A nanobody against the OTU domain of Arabidopsis deubiquitinating enzyme 12

The target was the ovarian tumor (OTU) domain of OTU domain-containing deubiquitinating enzyme 12 from Arabidopsis thaliana. Its site combined helices, strands and the adjoining loops. The binder was a nanobody of 115 residues.

Target sequence: LCELKVSGDGNCQFRALSDQLYRSPEYHKQVRREVVKQLKECRSMYESYVPMKYKRYYKKMGKFGEWGDHITLQAAADRFAAKICLLTSFRDTCFIEIIPQYQAPKGVLWLSFWSEVHYNSLYDI

Starting binder sequence: QLQLVESGGGLVQAGGSMRLSCAASRNIKSYTMGWHRQAPGKQRELVAKIMIGSLSYADSVKGRFTISRDNTKNTVYLQMNSLKVEDTAVYYCAAEHGHGKEVYWGQGTQVTVSS

Structure prediction before any mutation:
């Protein structure tokens, strides 16, 4: 696998998703908006996993520069009907598959996850 | 308050397959469910975890084990294929709620893989 590195700012999850979805990290703001829309529209799927009041959470996640988390990844999988395969960064690392809950996956998005905070886009060699 | 009961363990030949089940006493939709194992003389280790649609696997079992759940039956499964002697352990079902504030464990089921 080859890694396309994206900027290490608070948008990196959404940049990596954008690159996998649209072959460019430039559309990360739209990806974030779609993920937040999913969070708003399907609250019952996510609310019990969120450690704060739910409306506060999705408003927070709507701010550009706010770091995505595992819930925003699940919402992305659900919203875009895509399986997300996440390679975590170290030799003893779990491989993570994130599966859309109510739709069959239409594609697979490949991301890496470094130092518990940073996401990059992955390609086959 | 949540009770977990594992079943499906036993003796199996190396290269074989086995499915473990974990029946929960109530709805598990909002829980992060997992399988852990403890081999003799070793620390308990995570094997697989499922949260919403997110599936995590230990590197030692990736490609061989599959976690799944059926919320209508309040049951979590661990499908174990291509079993190795090193997979011999007591397997425990775990349920987490509140980001780890509440953790429930089953009693465990023995899996023994013979060469």
């Amino acid at each position: 696998l080859c890694e396309l590195k994206v900027s290490g700012d608070g948008n990196c999850q959404f940049r990596a998703l954008s690159d996998q979805l649209y072959r460019s990290p430039e559309y990360h703001k739209q990806v974030r908006r779609e993920v937040v829309k999913q969070l708003k529209e399907c609250r019952s799927m996510y609310e019990s996993y969120v450690p704060m009041k739910y409306k506060r959470y999705y408003k927070k996640m709507g701010k550009f520069g706010e770091w995505g988390d595992h819930i925003t990844l699940q919402a992305a999988a659900d919203r875009f009907a895509a399986k997300i395969c996440l390679l975590t960064s170290f030799r003893d690392t779990c491989f993570i598959e994130i599966i859309p809950q109510y739709q069959a996956p239409k594609g697979v998005l490949w991301l890496s996850f470094w130092s518990e905070v940073h996401y990059n886009s992955l390609y086959d060699i | 308050q949540l009770q977990l009961v594992e079943s499906g363990g036993g003796l199996v030949q190396a290269g074989g397959s086995m499915r473990l089940s974990c029946a929960a006493s109530r709805n598990i939709k909002s829980y992060t469910m997992g399988w852990h194992r403890q081999a003799p003389g070793k620390q308990r280790e995570l094997v697989a975890k499922i949260m919403i649609g997110s599936l995590s696997y230990a590197d030692s079992v990736k490609g061989r084990f599959t976690i799944s759940r059926d919320n209508t039956k309040n049951t979590v499964y661990l499908q174990m294929n291509s079993l190795k002697v090193e997979d011999t352990a007591v397997y425990y079902c775990a349920a987490e709620h509140g980001h780890g504030k509440e953790v429930y464990w089953g009693q465990g089921t023995q899996v023994t893989v013979s060469s």

The helical part of the site included target Tyr46, Ser48, Tyr49, His70 and Gln74, and a strand ran from target Cys94 to Ile99. Below, target residues are labelled as such, and all others belong to the binder, whose variable loops are CDR1, CDR2 and CDR3. Numbering is sequential along each chain and follows no antibody scheme. All structures and outcomes here were computed, and none was verified by measurement.

Variant 1. On a first look, S30N/T32I/L55R/S56D seemed to hurt predicted binding relative to the start. Neither design could be placed reliably on the target, so no contacts explained the difference. The start remained the best design so far.

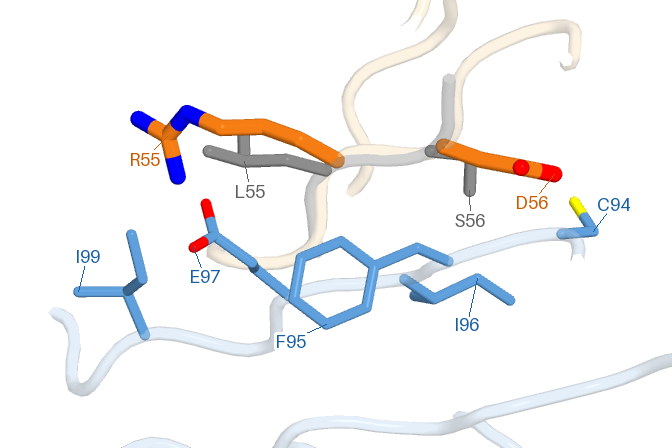
L55R and S56D, with old side chains in gray, new ones in orange, and target Cys94, Phe95, Ile96, Glu97 and Ile99 in blue. Only one of the repeated predictions is pictured each time, with dashes for its possible hydrogen bonds; the description keeps to bonds found in a majority of the models.

Variant 2. Once Y31F/S54I/S56L/H99F was introduced, the binder was predicted to bind neither more tightly nor more weakly. It did take up a defined position. The backbone of Phe31 hydrogen-bonded to target Tyr49, Ile54 lay against target His70 and Ile98, Leu56 met target Thr93 and Tyr123, and Phe99 covered the patch around target Pro51. These contacts brought no clear advantage, and the swaps were not kept.

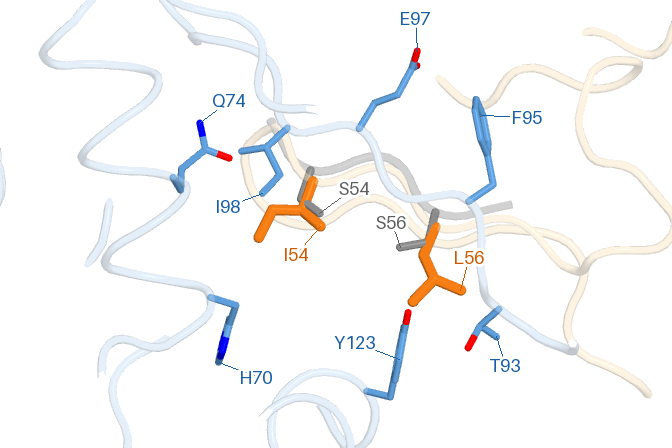
S54I and S56L, with target His70, Gln74, Thr93, Ile98 and Tyr123.

Variant 3. I52M/G53S/S54I left the modelled hold on the target tighter than that of the start. Where the start had no settled position, CDR2 now bridged helices and strand. Met52 nestled against target Tyr49, Ile71 and Gln74, and Ile54 against target His70 and Ile98. Between them, the backbone of Ser53 hydrogen-bonded to target Gln74 and to the backbone of target Ile99. Nonpolar side chains flanking backbone bonds plausibly suited this junction, though no single swap could be credited. All three were carried forward.

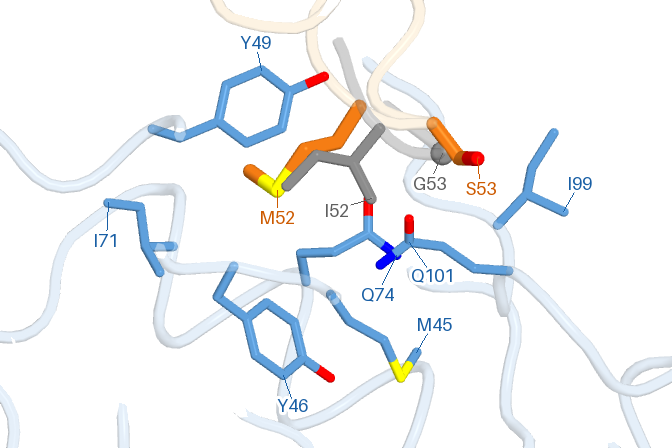
I52M and G53S, with target Tyr46, Tyr49, Ile71, Gln74 and Ile99.

Variant 4. In this binder, K29L/M51L/I54R/Y57T greatly reduced predicted binding. Lys29 and Met51 had engaged target Tyr49, Ile54 had rested on target His70 and Ile98, and Tyr57 had paired its backbone with target Phe95. Afterwards no dependable arrangement remained. A charged arginine may have fitted poorly in the place of Ile54, but it was not tested alone. The set was dropped.

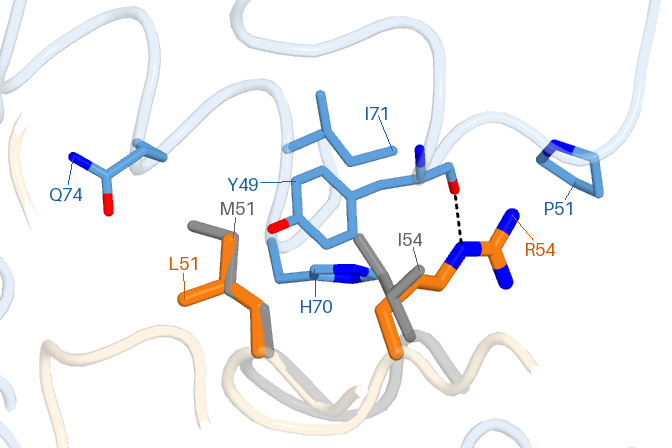
I54R and M51L, with the old binder laid onto the new pose, beside target Tyr49, Pro51, His70, Ile71 and Gln74.

Variant 5. The swap modelled here was S56G, and it appeared to leave binding unaffected. Ser56 had only grazed target Phe95 and Ile96, and glycine likewise made glancing contact, which suggested that the serine side chain contributed little. Serine was retained.

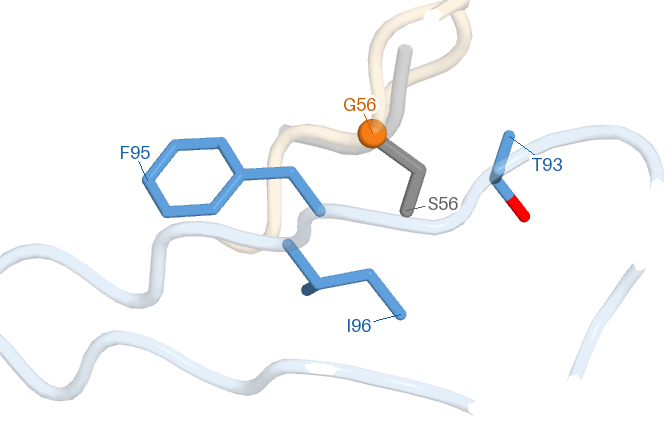
S56G, with target Thr93, Phe95 and Ile96.

Variant 6. The predicted consequence of S30L/M51L/G100T was greatly weakened binding. Previously Ser30 had brushed target Ser48 and Tyr49, Met51 had leaned on that tyrosine, and Gly100 had lacked a lasting partner. The variant could not be positioned with confidence, so the loss could not be traced to one swap. None was kept.

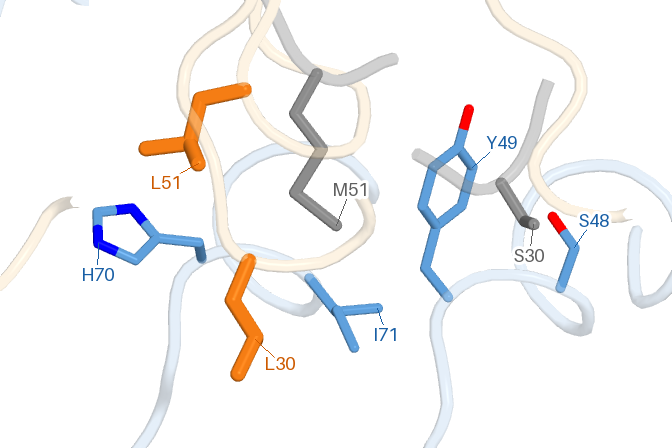
M51L and S30L, with target Ser48, Tyr49, His70 and Ile71.

Variant 7. At a glance, K29G seemed to hurt computed binding. Glycine preserved the backbone hydrogen bond from this CDR1 position to target Tyr49, but the distant Tyr57 lost its backbone pairing with target Phe95. Glycine makes a chain more flexible, so the lysine may have helped to steady the loop. Lys29 stayed.

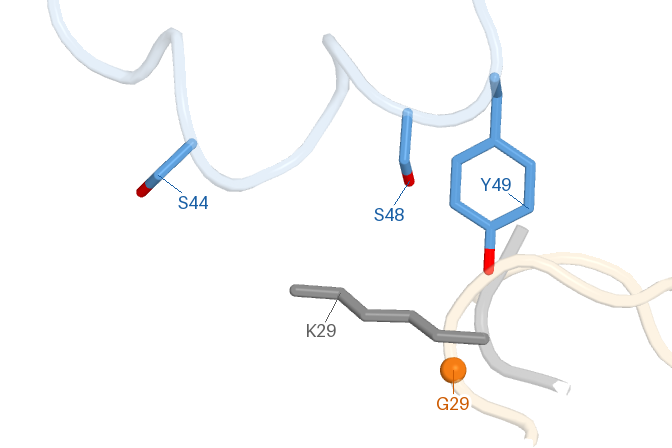
K29G, with target Ser44, Ser48 and Tyr49.

Variant 8. With M52I introduced, predicted binding became neither tighter nor weaker. Isoleucine kept the contacts with target Tyr49 and Gln74 and exchanged target Ile71 for Gln101. Either nonpolar side chain apparently served in this background, and methionine was retained.

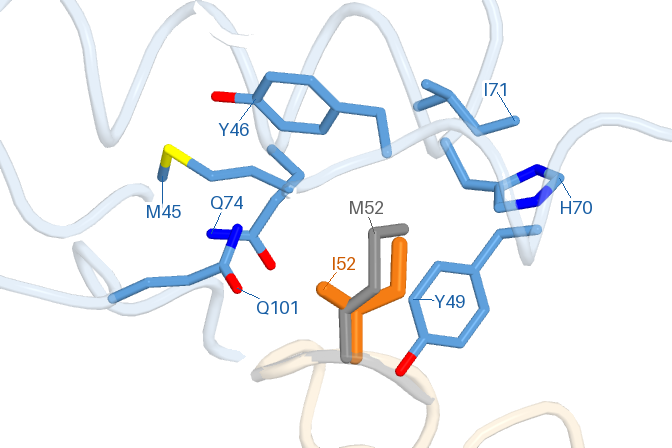
M52I, with target Tyr46, Tyr49, Ile71, Gln74 and Gln101.

Variant 9. M52I/L55R/S56A/G100T left the modelled hold slightly looser than that of the best design so far. Ile52 made the same exchange as before. Arg55 kept the backbone bond to target Glu97 and also lay against that residue, Ala56 reached target Thr93, and Thr100 found no stable partner. Ser53 no longer rested on target Ile99, but contacts were gained elsewhere, and the small decline had no clear cause. The swaps were set aside.

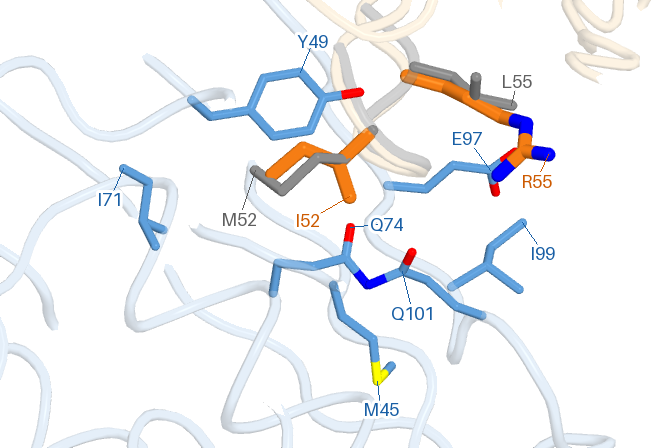
M52I and L55R, with target Tyr49, Ile71, Gln74, Glu97, Ile99 and Gln101.

Variant 10. In this binder, M51L alone reduced predicted binding. Met51 had lain against target Tyr49, whereas the leucine variant had no reliable placement. Methionine is unbranched and flexible, and its sulfur interacts well with aromatic rings, so branched leucine may have fitted less well in this background. Met51 stayed.

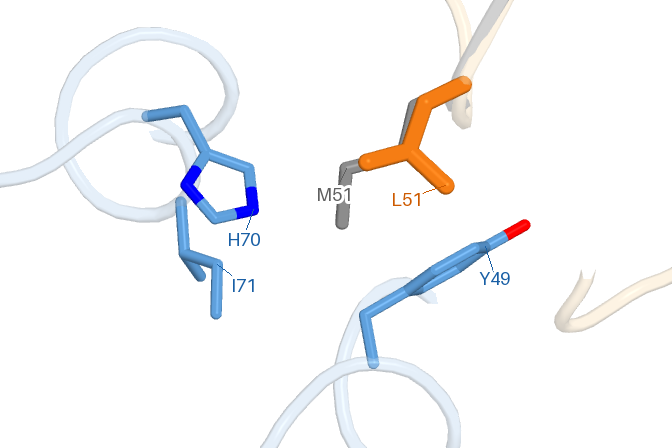
M51L, with target Tyr49, His70 and Ile71.

Variant 11. What was modelled in this case was S53G, and it appeared to enhance binding. Glycine gave up the packing against target Ile99 but kept the backbone bonds to target Gln74 and Ile99. Ile54 gained a backbone bond to target Gln74 and Lys29 bonded to the backbone of target Ser44, while Tyr57 lost its pairing with target Phe95. A more pliable turn may have let the loop settle differently. Gly53 was carried forward.

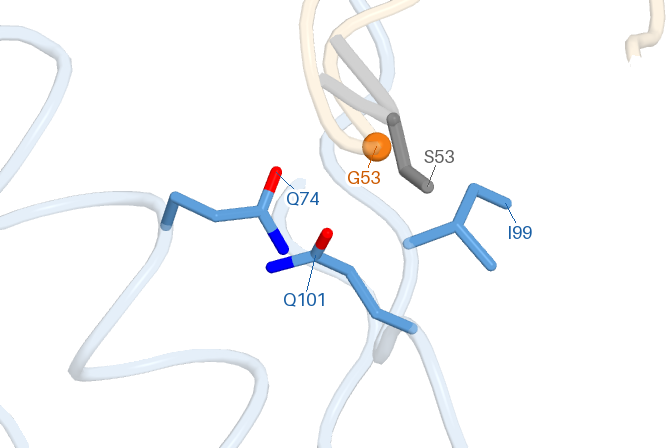
S53G, with target Gln74, Ile99 and Gln101.

Variant 12. The computed consequence of S30L/G53S/S56G/G98V was strengthened binding. Ser30 had contacted target Ser48, and Leu30 reached target Tyr49 as well. Val98 in CDR3 met the same tyrosine, where glycine had made no persistent contact. Ser53 again rested on target Ile99, and Gly56 remained marginal. Extra nonpolar cover for the aromatic ring was a plausible explanation, but the gain belonged to the set, and it did not show that serine had become preferable at position 53. All four swaps were carried forward.

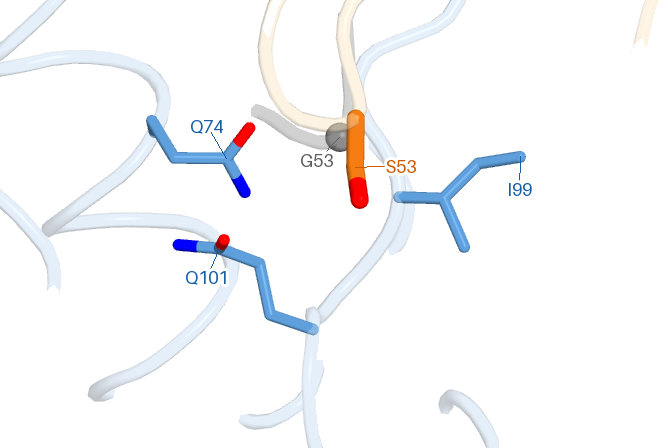
G53S, with target Gln74, Ile99 and Gln101.

Variant 13. On a quick pass, Y57V seemed to hurt predicted binding. The backbone of Tyr57 had paired with target Cys94 and Phe95. Valine bonded only to the latter, though it also packed against it, and the framework residues Leu46 and Asp59 lost touch with target Asp92 and Cys94, respectively. The side chain thus seemed to influence how the backbone lined up with the target strand. Tyr57 stayed.

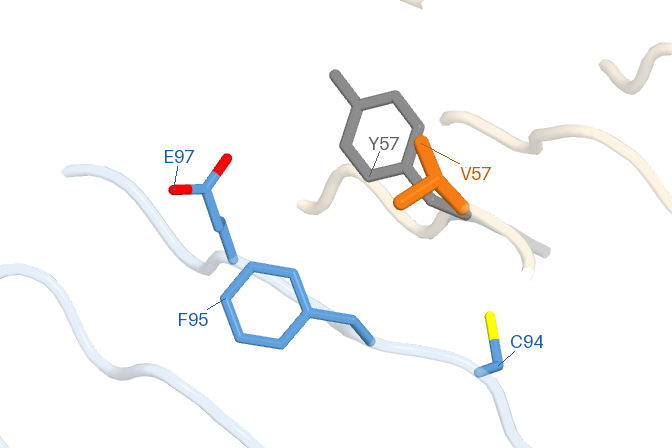
Y57V, with target Cys94, Phe95 and Glu97.

Variant 14. Once M52I was introduced into this newer background, the design became a slightly weaker binder in the prediction. Met52 by now reached target Tyr46 as well as Tyr49 and Gln74. Isoleucine traded target Tyr46 for Gln101, and Met51 slipped off target Tyr49. The lost aromatic contacts might explain why a formerly neutral swap now carried a small cost. Met52 stayed.

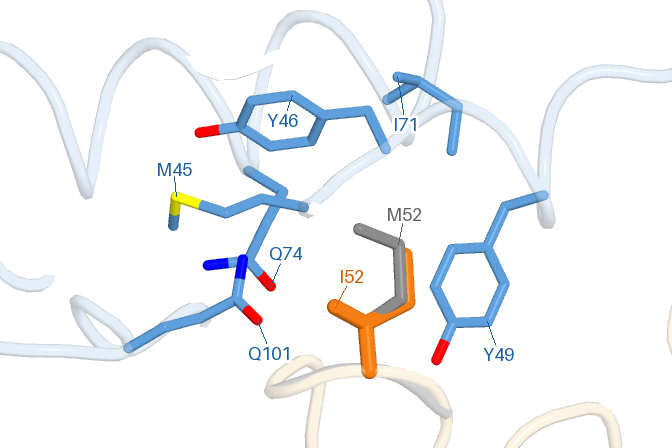
M52I, with target Met45, Tyr46, Tyr49, Gln74 and Gln101.

Variant 15. G100T left the predicted hold tighter than that of the best design so far. Neither glycine nor threonine touched the target consistently, so direct contacts did not explain the gain. Elsewhere, Lys29 came to lie against target Tyr49 as Val98 left it. Threonine may have acted by restricting the shape of CDR3. It was carried forward.

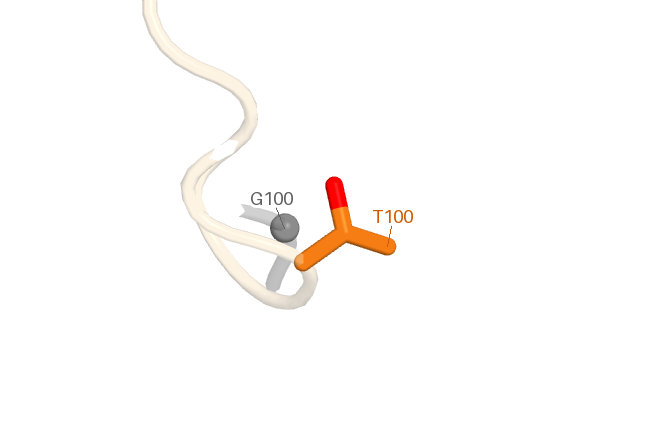
G100T, with no target residue near enough to be drawn.

Variant 16. In this binder, L55K reduced modelled binding. Leu55 had lain across target Glu97 and Ile99. Lysine kept the backbone bond to the glutamate and the contact with the isoleucine, but it no longer packed against the glutamate and formed no salt bridge with it. Lys49 also came close to target Arg91, a like charge. Nonpolar packing apparently mattered more here than an opposite charge, and Leu55 stayed.

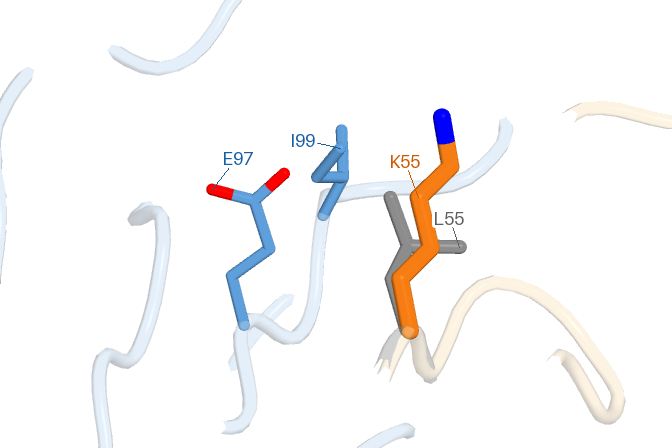
L55K, with target Glu97 and Ile99.

Variant 17. The set modelled here was M51L/M52I/L55R/H97E, and it appeared to leave binding about the same. Leu51 kept target Tyr49 and exchanged target His70 for Tyr123, while Ile52 exchanged target Tyr46 for Gln101. Arg55 kept its backbone bond to target Glu97 but lost the packing there, and position 97 still had no steady partner. New contacts, including Thr32 with target Tyr123 and Glu96 with target Ile125, may have offset the losses. Leucine at position 51 was therefore tolerated in this company, but the set was not adopted.

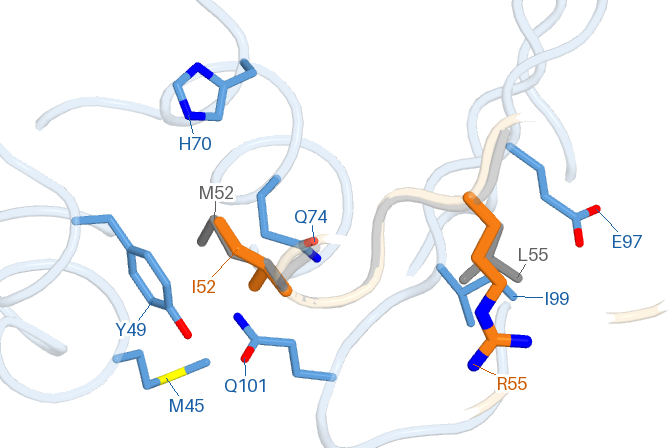
M52I and L55R, with target Tyr49, His70, Gln74, Glu97, Ile99 and Gln101.

Variant 18. The predicted consequence of K29L was severely weakened binding. Lys29 had both rested on target Tyr49 and bonded to it through its backbone, and with leucine the binder lost any trustworthy placement. Since glycine had also fared worse, the position seemed to favor a long, flexible side chain with a charged tip. Lys29 stayed.

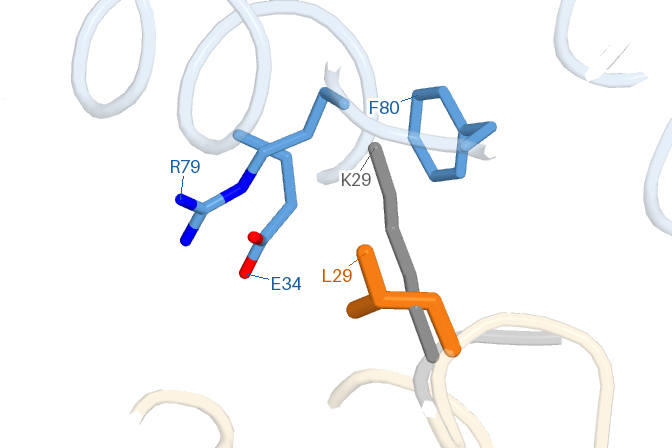
K29L, with the old binder laid onto the new pose, beside target Glu34, Arg79 and Phe80.

The best design overall was variant 15, which differed from the start by S30L/I52M/G53S/S54I/S56G/G98V/G100T. It ranked far above the start in predicted binding, and its interface was modelled with confidence.

Final binder sequence: QLQLVESGGGLVQAGGSMRLSCAASRNIKLYTMGWHRQAPGKQRELVAKIMMSILGYADSVKGRFTISRDNTKNTVYLQMNSLKVEDTAVYYCAAEHVHTKEVYWGQGTQVTVSS

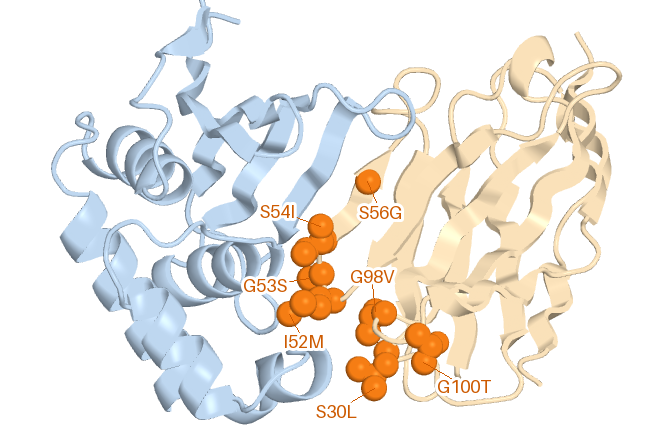
The whole final complex, with the target in pale blue, the binder in pale orange and the side chains that differ from the start as orange spheres.

The predictions favored a binder that paired its backbone with the target strand and surrounded target Tyr49 with side chains. CDR2 supplied the pairing, through Ser53 with target Ile99, Leu55 with target Glu97, and Tyr57 with target Cys94 and Phe95. This stretch did best with a small residue, glycine or serine, at 53, leucine at 55 and tyrosine at 57, while position 56 needed no side chain. Leu46, Lys49, Asp59 and Lys62 added support around target Asp92 to Phe95.

On the helical side, the predictions favored flexible, nonpolar methionines at 51 and 52, with Lys29, Leu30 and His99 completing the cover of target Tyr49 and Ile54 bridging target His70 and Ile98. Leu30, Ile54 and Val98 were supported only as members of sets, whereas threonine at 100 helped as a single swap without a steady contact. The swaps to avoid were leucine above all, and also glycine, at 29, lysine at 55, valine at 57 and leucine on its own at 51, with isoleucine at 52 costing little or nothing according to its background.